# Fitting a nanobody to the strands and loops of serine acetyltransferase

The site on bacterial serine acetyltransferase posed a mixed chemical problem. Greasy side chains lay among charged groups and exposed backbone, so a binder had to cover the former without leaving the latter short of partners. The binder here was a nanobody of 114 residues. All structures and binding outcomes below were computed by a predictive model, and none was measured in an assay.

Target sequence: MVESITKPIVSATEADWSREKPSNWWEPSRQLLKSIRNYQKWQQQGGIFGYFLCRWNIIQYRFWSVVTATDIPLNCQIQGGLVLPHPNGIVIHPSASIGPNCMIFQQVTIVADVKIGGHVDIGAGAKIIRSVTIGDHALIGANAVVICDVPPGATAVGIPAKIIEKKTPKV

Starting nanobody: DVQLQESGGGLVQAGGSLRLSCAASGSISSFFGVGWWRQAPGKEREFVARINSYGTLALADSVKGRFTISIDSAENTLALQMNRLKPEDTAVYYCFAVGSDYYWGQGTQVTVSS

Residues are numbered sequentially along each chain, not by an antibody scheme. Every substitution was made in the nanobody, and each mutant was compared with the parent sequence, meaning the best design up to that point.

## CDR2 and the target's N-terminal stretch

The first mutant changed Leu57 to Glu. The leucine had rested against the target's Lys7 and Ile9, with backbone hydrogen bonds to Pro8 and Val10. The substitution was expected to hurt and was dropped. No reliable binding mode emerged, perhaps because a carboxylate made a poor cover for Ile9.

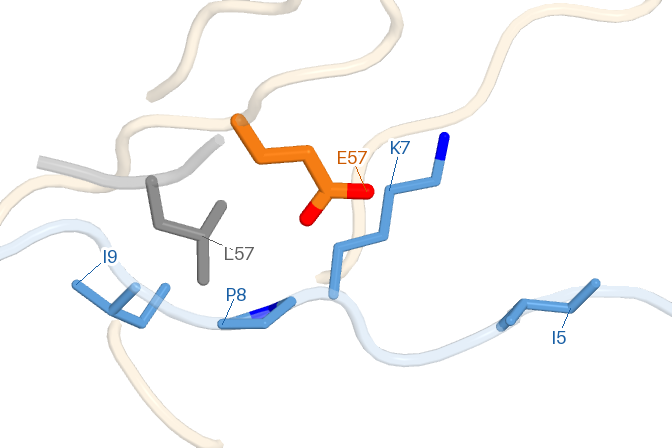
Leu57 to Glu near the target's Lys7, Pro8 and Ile9, with the old side chain gray, the new one orange and target residues blue. In every panel, a dashed line is a polar contact in that particular model; only those that persist from model to model count as bonds in the text.

Next door came Thr56 to Asp, replacing a residue that touched the target's Val10 and hydrogen-bonded to His119. This mutant outperformed in silico and became the parent sequence. The aspartate kept the Val10 contact and traded the hydrogen bond for a salt bridge with the target's Arg19, a charge pairing that probably explained the gain.

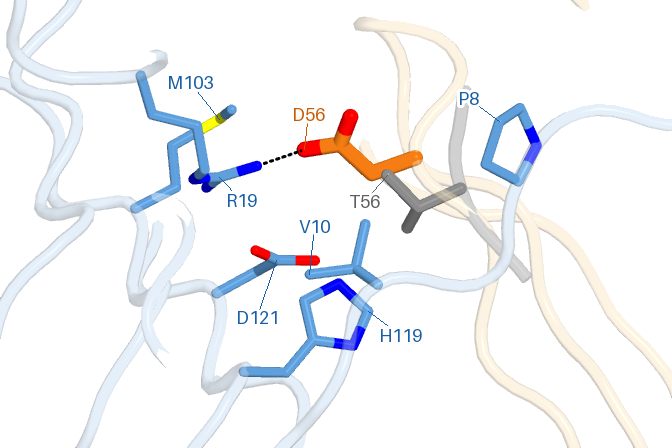
Thr56 to Asp among the target's Val10, Arg19, His119 and Asp121.

Asn52 to Asp, Leu57 to His and Tyr102 to Lys were then combined. On the target, Asn52 had hydrogen-bonded to Asp121, Leu57 had met Lys7 and Val10, and Tyr102 had lain against Val157, Ile164 and Lys167. The trio underperformed badly in silico and was discarded. The model could not place it with confidence. Acid facing acid at Asp121, or lysine facing Lys167, may have contributed.

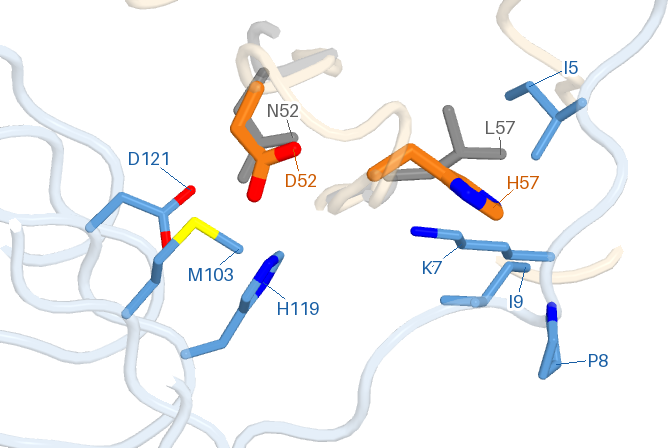
Leu57 to His and Asn52 to Asp, with the target's Lys7, Ile9 and Asp121.

## The central patch and the base of CDR3

Another mutant joined Asn52 to Tyr, Val98 to Ser and Gly99 to Val. Besides Asn52's bond to the target's Asp121, this involved Val98's packing against Leu139 and Thr155 and Gly99's faint contact with Ala142. The set was expected to hurt greatly and was not kept. It had no dependable pose; crowding by the tyrosine was one possibility among several.

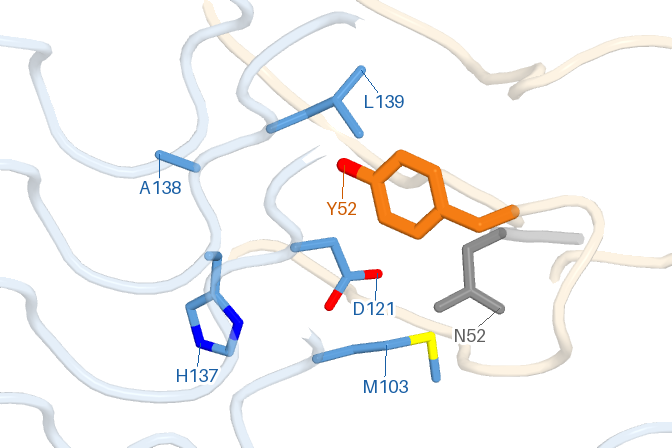
Asn52 to Tyr near the target's Met103, Asp121 and Leu139.

Phe32 to Lys altered a CDR1 ring that spread across the target's Phe105, Asp121, Ile122, Gly123 and Leu139. In silico, the mutant underperformed by a wide margin. Its placement became uncertain, suggesting that a flexible, charged chain could not replace a flat, nonpolar face, even with Asp121 nearby.

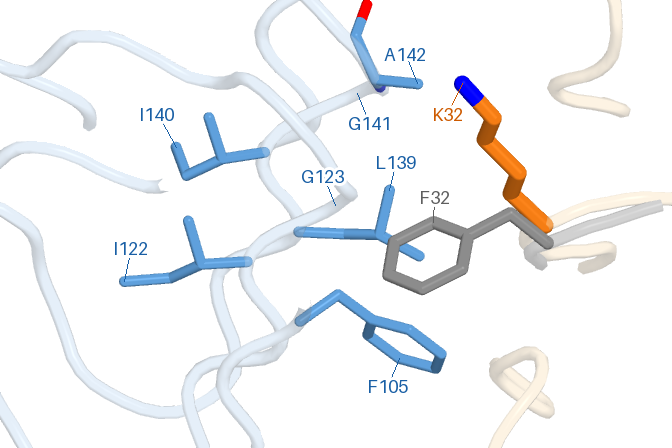
Phe32 to Lys beside the target's Phe105, Gly123 and Leu139.

Phe32 to Glu put the opposite charge on that same patch. It too was expected to hurt severely, so the phenylalanine stayed. Again no convincing complex formed. With both charges disfavored, the likely problem was losing the ring and burying a charge in its place.

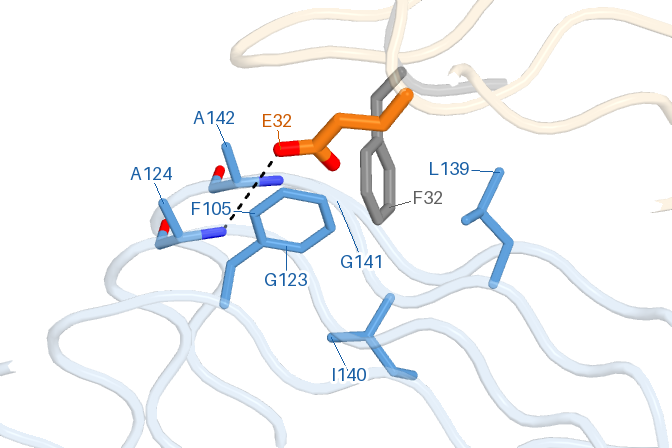
Phe32 to Glu beside the target's Phe105, Gly123 and Leu139.

In CDR3, Gly99 to Asp added a side chain to a residue that only grazed the target's Ala142. The substitution was expected to help and was carried forward. Asp99 made a backbone-to-backbone hydrogen bond with Ala142, although the nanobody's Arg45 lost a bond to the target's Lys167. Since the new contact did not use the carboxylate, the benefit may have come from the loop's shape.

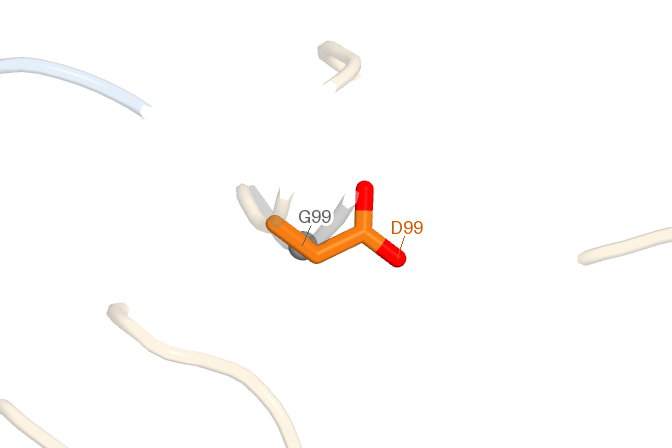
Gly99 to Asp, with no target residue near enough to be drawn.

## The two flanks and the polar center

Ser53 to Ile, Leu57 to Ile and Tyr102 to Phe arrived together. Ser53 had brushed the target's Phe105, and Leu57 had met Ile9 and the Val10 backbone. Tyr102 had covered Thr155, Val157 and Ile164 while hydrogen-bonding to Glu165. The mutant outperformed in silico, and all three substitutions entered the parent sequence. Packing partners stayed the same, the Glu165 bond disappeared, and an unfavorable approach between the nanobody's Asp56 and the target's Asp121 eased. The contacts did not single out a cause.

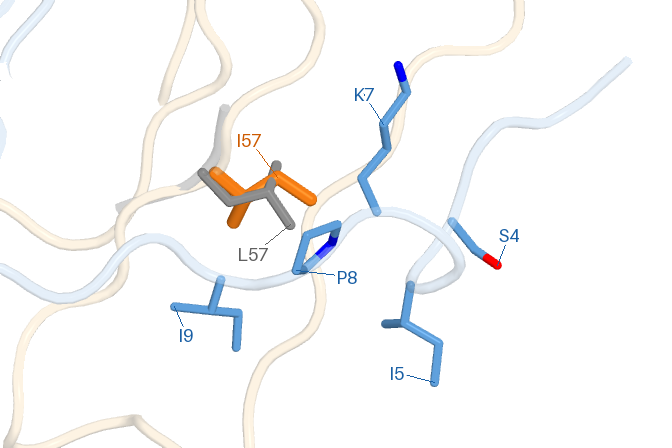
Leu57 to Ile alongside the target's Lys7, Pro8 and Ile9.

The next mutant carried Phe32 to Leu, Arg50 to Ala and Ser100 to Asp. Phe32 had covered the central patch, and Ser100 had touched the target's Ala142. Arg50 had formed a salt bridge with Asp121, leaned on Leu139 and hydrogen-bonded to the backbone of His119, His137 and Ala138. The combination was expected to hurt heavily and was set aside. No trustworthy pose remained, plausibly because two well-connected side chains were cut back at once.

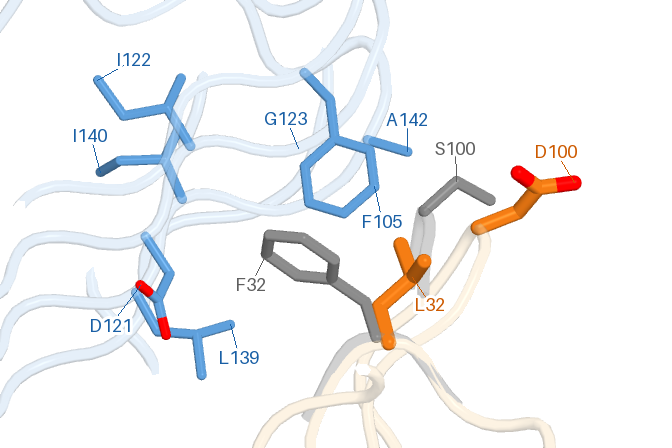
Phe32 to Leu and Ser100 to Asp, with the target's Phe105, Leu139 and Ala142.

Tyr54 to Phe was tried with Asp101 to Lys and Phe102 to Asn. Tyr54 had lain on the target's Pro85, Met103 and Phe105, with a backbone hydrogen bond to Lys7. Asp101 had skimmed Val157, and Phe102 had covered Thr155, Val157 and Ile164. This mutant strongly underperformed in silico and was rejected. Positions 54 and 101 kept their contacts, while Asn102 lost Thr155. Poorer coverage of that greasy surface was a plausible cause, though the charge reversal could also have mattered.

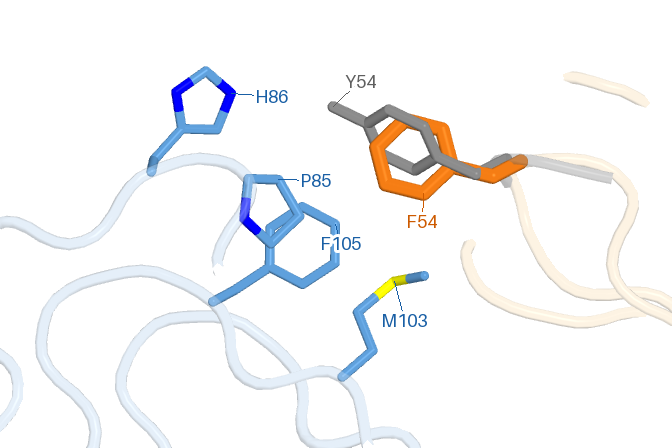
Tyr54 to Phe against the target's Pro85, Met103 and Phe105.

Arg50 to Thr, Phe102 to Trp and Tyr103 to His changed the arginine bound to the target's Asp121, the ring on Val157 and Ile164, and a tyrosine with no lasting target contact. A large drop in predicted binding followed, and the parent sequence stood. The model found no settled arrangement; threonine was probably too short to take over the arginine's bonds.

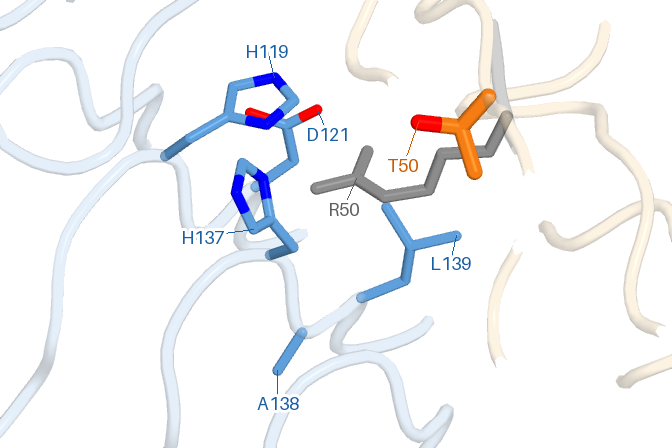
Arg50 to Thr facing the target's His119, Asp121, His137 and Ala138.

A related mutant combined Arg50 to Ala, Asn52 to His and Phe102 to Trp, changing two partners of the target's Asp121 and the ring on Val157. It fell far behind in silico and was abandoned, again without a credible pose. Losing the arginine was a recurring suspect, but the tryptophan was shared with the previous mutant, so their effects could not be separated.

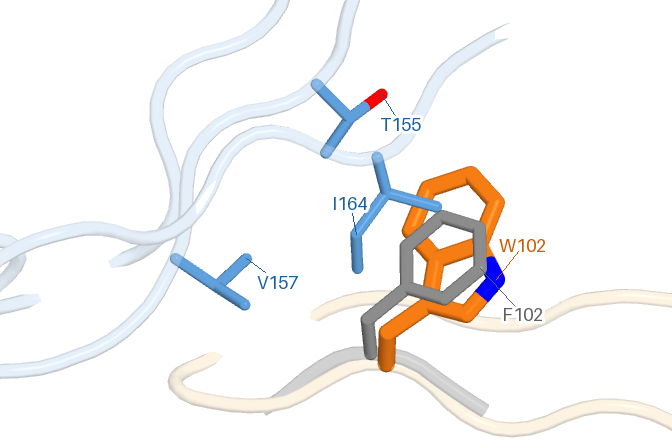
Phe102 to Trp over the target's Thr155, Val157 and Ile164.

## Side-chain size around Leu139 and Met103

Val98 to Phe enlarged a residue tucked against the target's Leu139 and Thr155. On its own, this was expected to hurt considerably, and it was not retained. The complex no longer modelled with confidence, most likely because the space could not hold a ring.

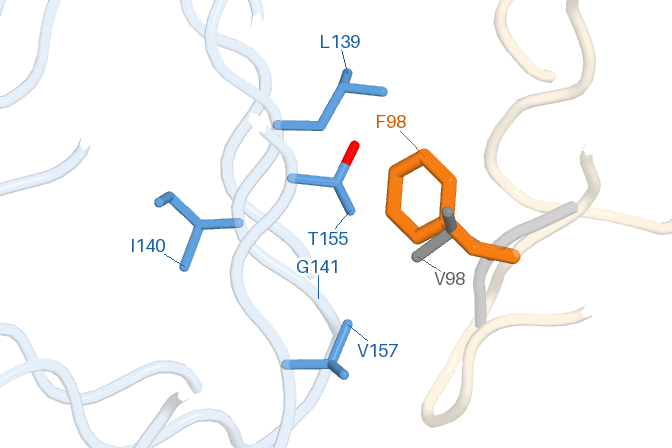
Val98 to Phe next to the target's Leu139, Thr155 and Val157.

Tyr54 to Ile, Gly55 to Asn and Val98 to Ala followed as a group. Tyr54 had covered the target's Pro85, Met103 and Phe105, Gly55 had grazed Lys7, and Val98 had met Leu139 and Thr155. The mutant outperformed by a wide margin in silico and became the parent sequence. Ile54 packed against Val83 and Met103 and kept the backbone bond to Lys7, Asn55 stayed marginal, and Ala98 touched only Leu139. Elsewhere, the nanobody's Phe32 reached the target's Met103, Phe47 met His137, and Trp37 hydrogen-bonded to the Gly153 backbone. Smaller residues at 54 and 98 may have let the surfaces settle closer, though no substitution could claim the credit alone.

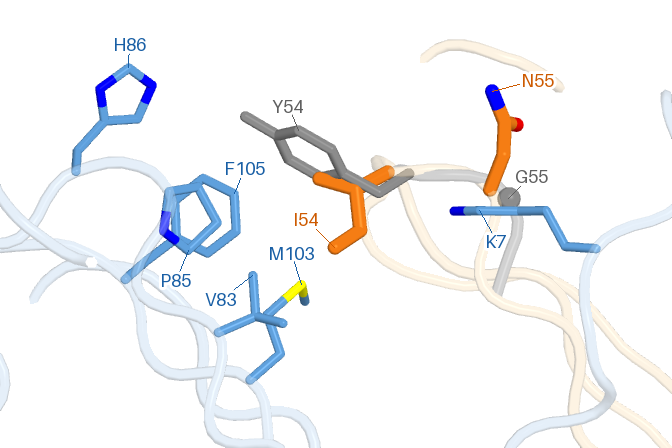
Tyr54 to Ile and Gly55 to Asn, with the target's Lys7, Val83, Pro85 and Met103.

## Charges and backbone along CDR2

Asn52 to Tyr returned alongside Asp56 to Leu and Leu59 to Phe. Asn52 had contacted the target's Met103 and Asp121, Asp56 had by now paired with both Lys7 and Arg19, and Leu59 had touched Ile9. These substitutions were expected to hurt sharply and were left out. No reliable pose was found, consistent with replacing polar partners by bulky, greasier groups.

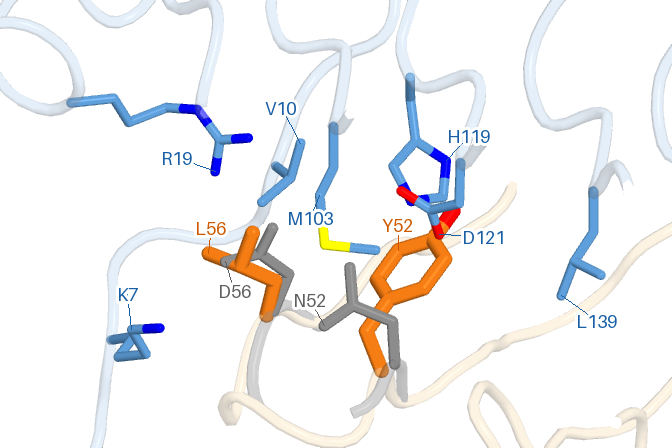
Asp56 to Leu and Asn52 to Tyr, with the target's Lys7, Arg19 and Asp121.

Arg50 to Lys, Asn55 to Asp and Ser100 to Thr were all chemically modest changes. Arg50 had held the target's His119, Asp121, His137, Ala138 and Leu139, while Asn55 had brushed Lys7 and Ser100 had touched Ala142. The mutant underperformed markedly in silico and went no further. Lys50 kept the salt bridge but lost His119 and Leu139, and the nanobody's Ile54 and Asp56 lost their bonds to the target's Lys7. Positive charge alone apparently could not replace arginine's broad hydrogen-bonding group, although the other substitutions may have shared the blame.

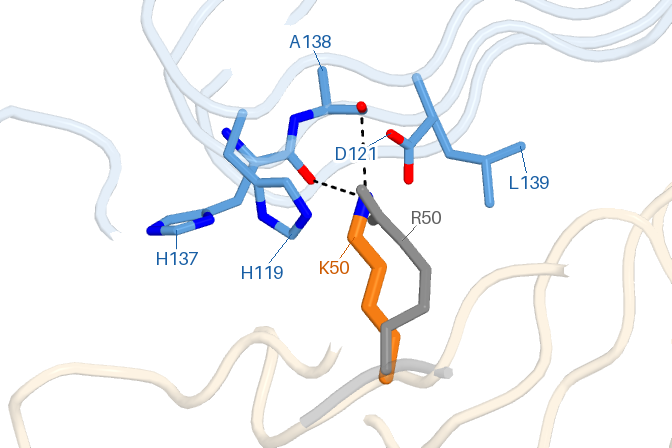
Arg50 to Lys facing the target's His119, Asp121, His137 and Leu139.

Asp56 to Thr, Asp99 to Gly and Phe102 to Tyr restored three starting residues. In the parent sequence, these positions had supplied salt bridges to the target's Lys7 and Arg19, the backbone bond to Ala142, and packing on Thr155, Val157 and Ile164. Reverting them was expected to hurt a great deal, so none was adopted. The salt bridges, the Ala142 bond and the Thr155 contact all vanished, in keeping with the earlier gains from each aspartate.

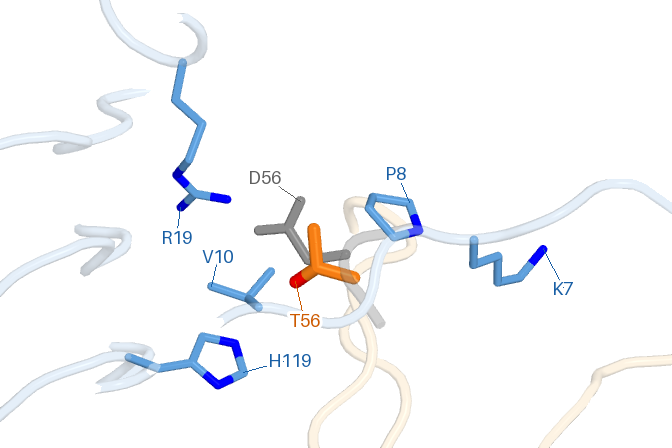
Asp56 to Thr near the target's Lys7, Val10 and Arg19.

Ile57 to Pro changed a residue that packed on the target's Ile9 and shared a backbone hydrogen bond with Val10. The mutant underperformed substantially in silico and was dropped. Proline kept both contacts and added Lys7 and Pro8, but the nanobody's Trp37 lost the target's Gly153 and Ile164. The local contacts did not explain the result; a stiffened loop may have shifted the whole binder.

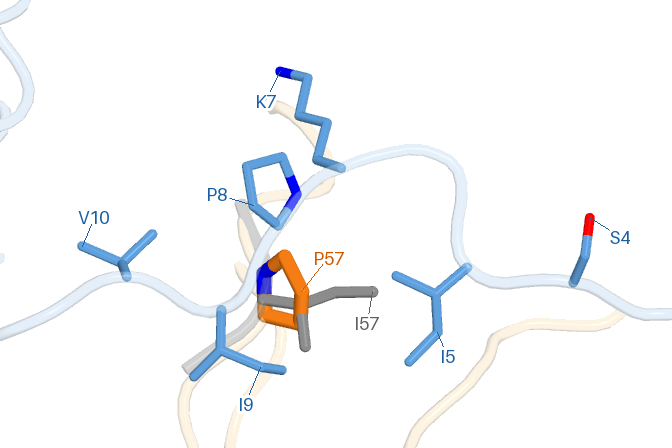
Ile57 to Pro along the target's Lys7, Pro8, Ile9 and Val10.

## The whole interface

The best design was the one completed by Tyr54 to Ile, Gly55 to Asn and Val98 to Ala. It also carried Ile53, Asp56, Ile57, Asp99 and Phe102. It far outperformed the starting nanobody in silico, and its interface was predicted with confidence.

Final nanobody: DVQLQESGGGLVQAGGSLRLSCAASGSISSFFGVGWWRQAPGKEREFVARINIINDIALADSVKGRFTISIDSAENTLALQMNRLKPEDTAVYYCFAADSDFYWGQGTQVTVSS

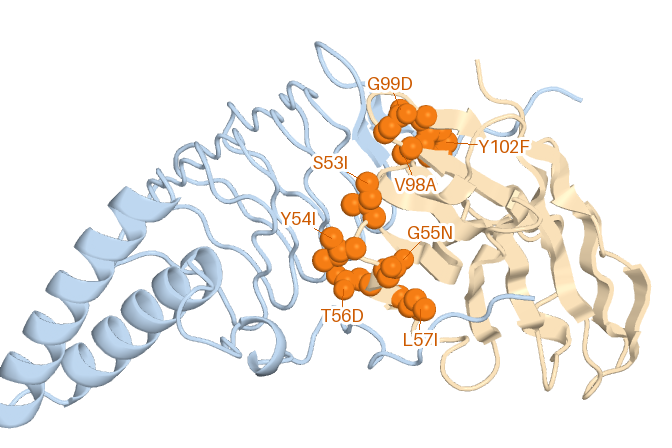
The whole final complex, with the target pale blue, the nanobody pale orange and side chains that differ from the start as orange spheres.

The predictions favored a nonpolar core with precisely placed polar partners. At the center, that meant the nanobody's Phe32 over the target's Phe105 and Leu139, with Arg50 and Asn52 serving Asp121 and the arginine also bonding to nearby backbone. On one flank, the binder did best with aspartate at 56 facing the target's Lys7 and Arg19, and branched nonpolar residues at 54 and 57 against Met103 and Ile9. On the other, the preferred pattern was a small residue at 98, aspartate at 99 with its backbone bonded to the target's Ala142, and phenylalanine at 102 over Val157 and Ile164.

The clearest things to avoid in the binder were a charge at 32, a ring at 98, and glutamate or proline at 57. Replacing Arg50 or Asn52 was also disfavored every time, though those substitutions were only ever tried alongside others.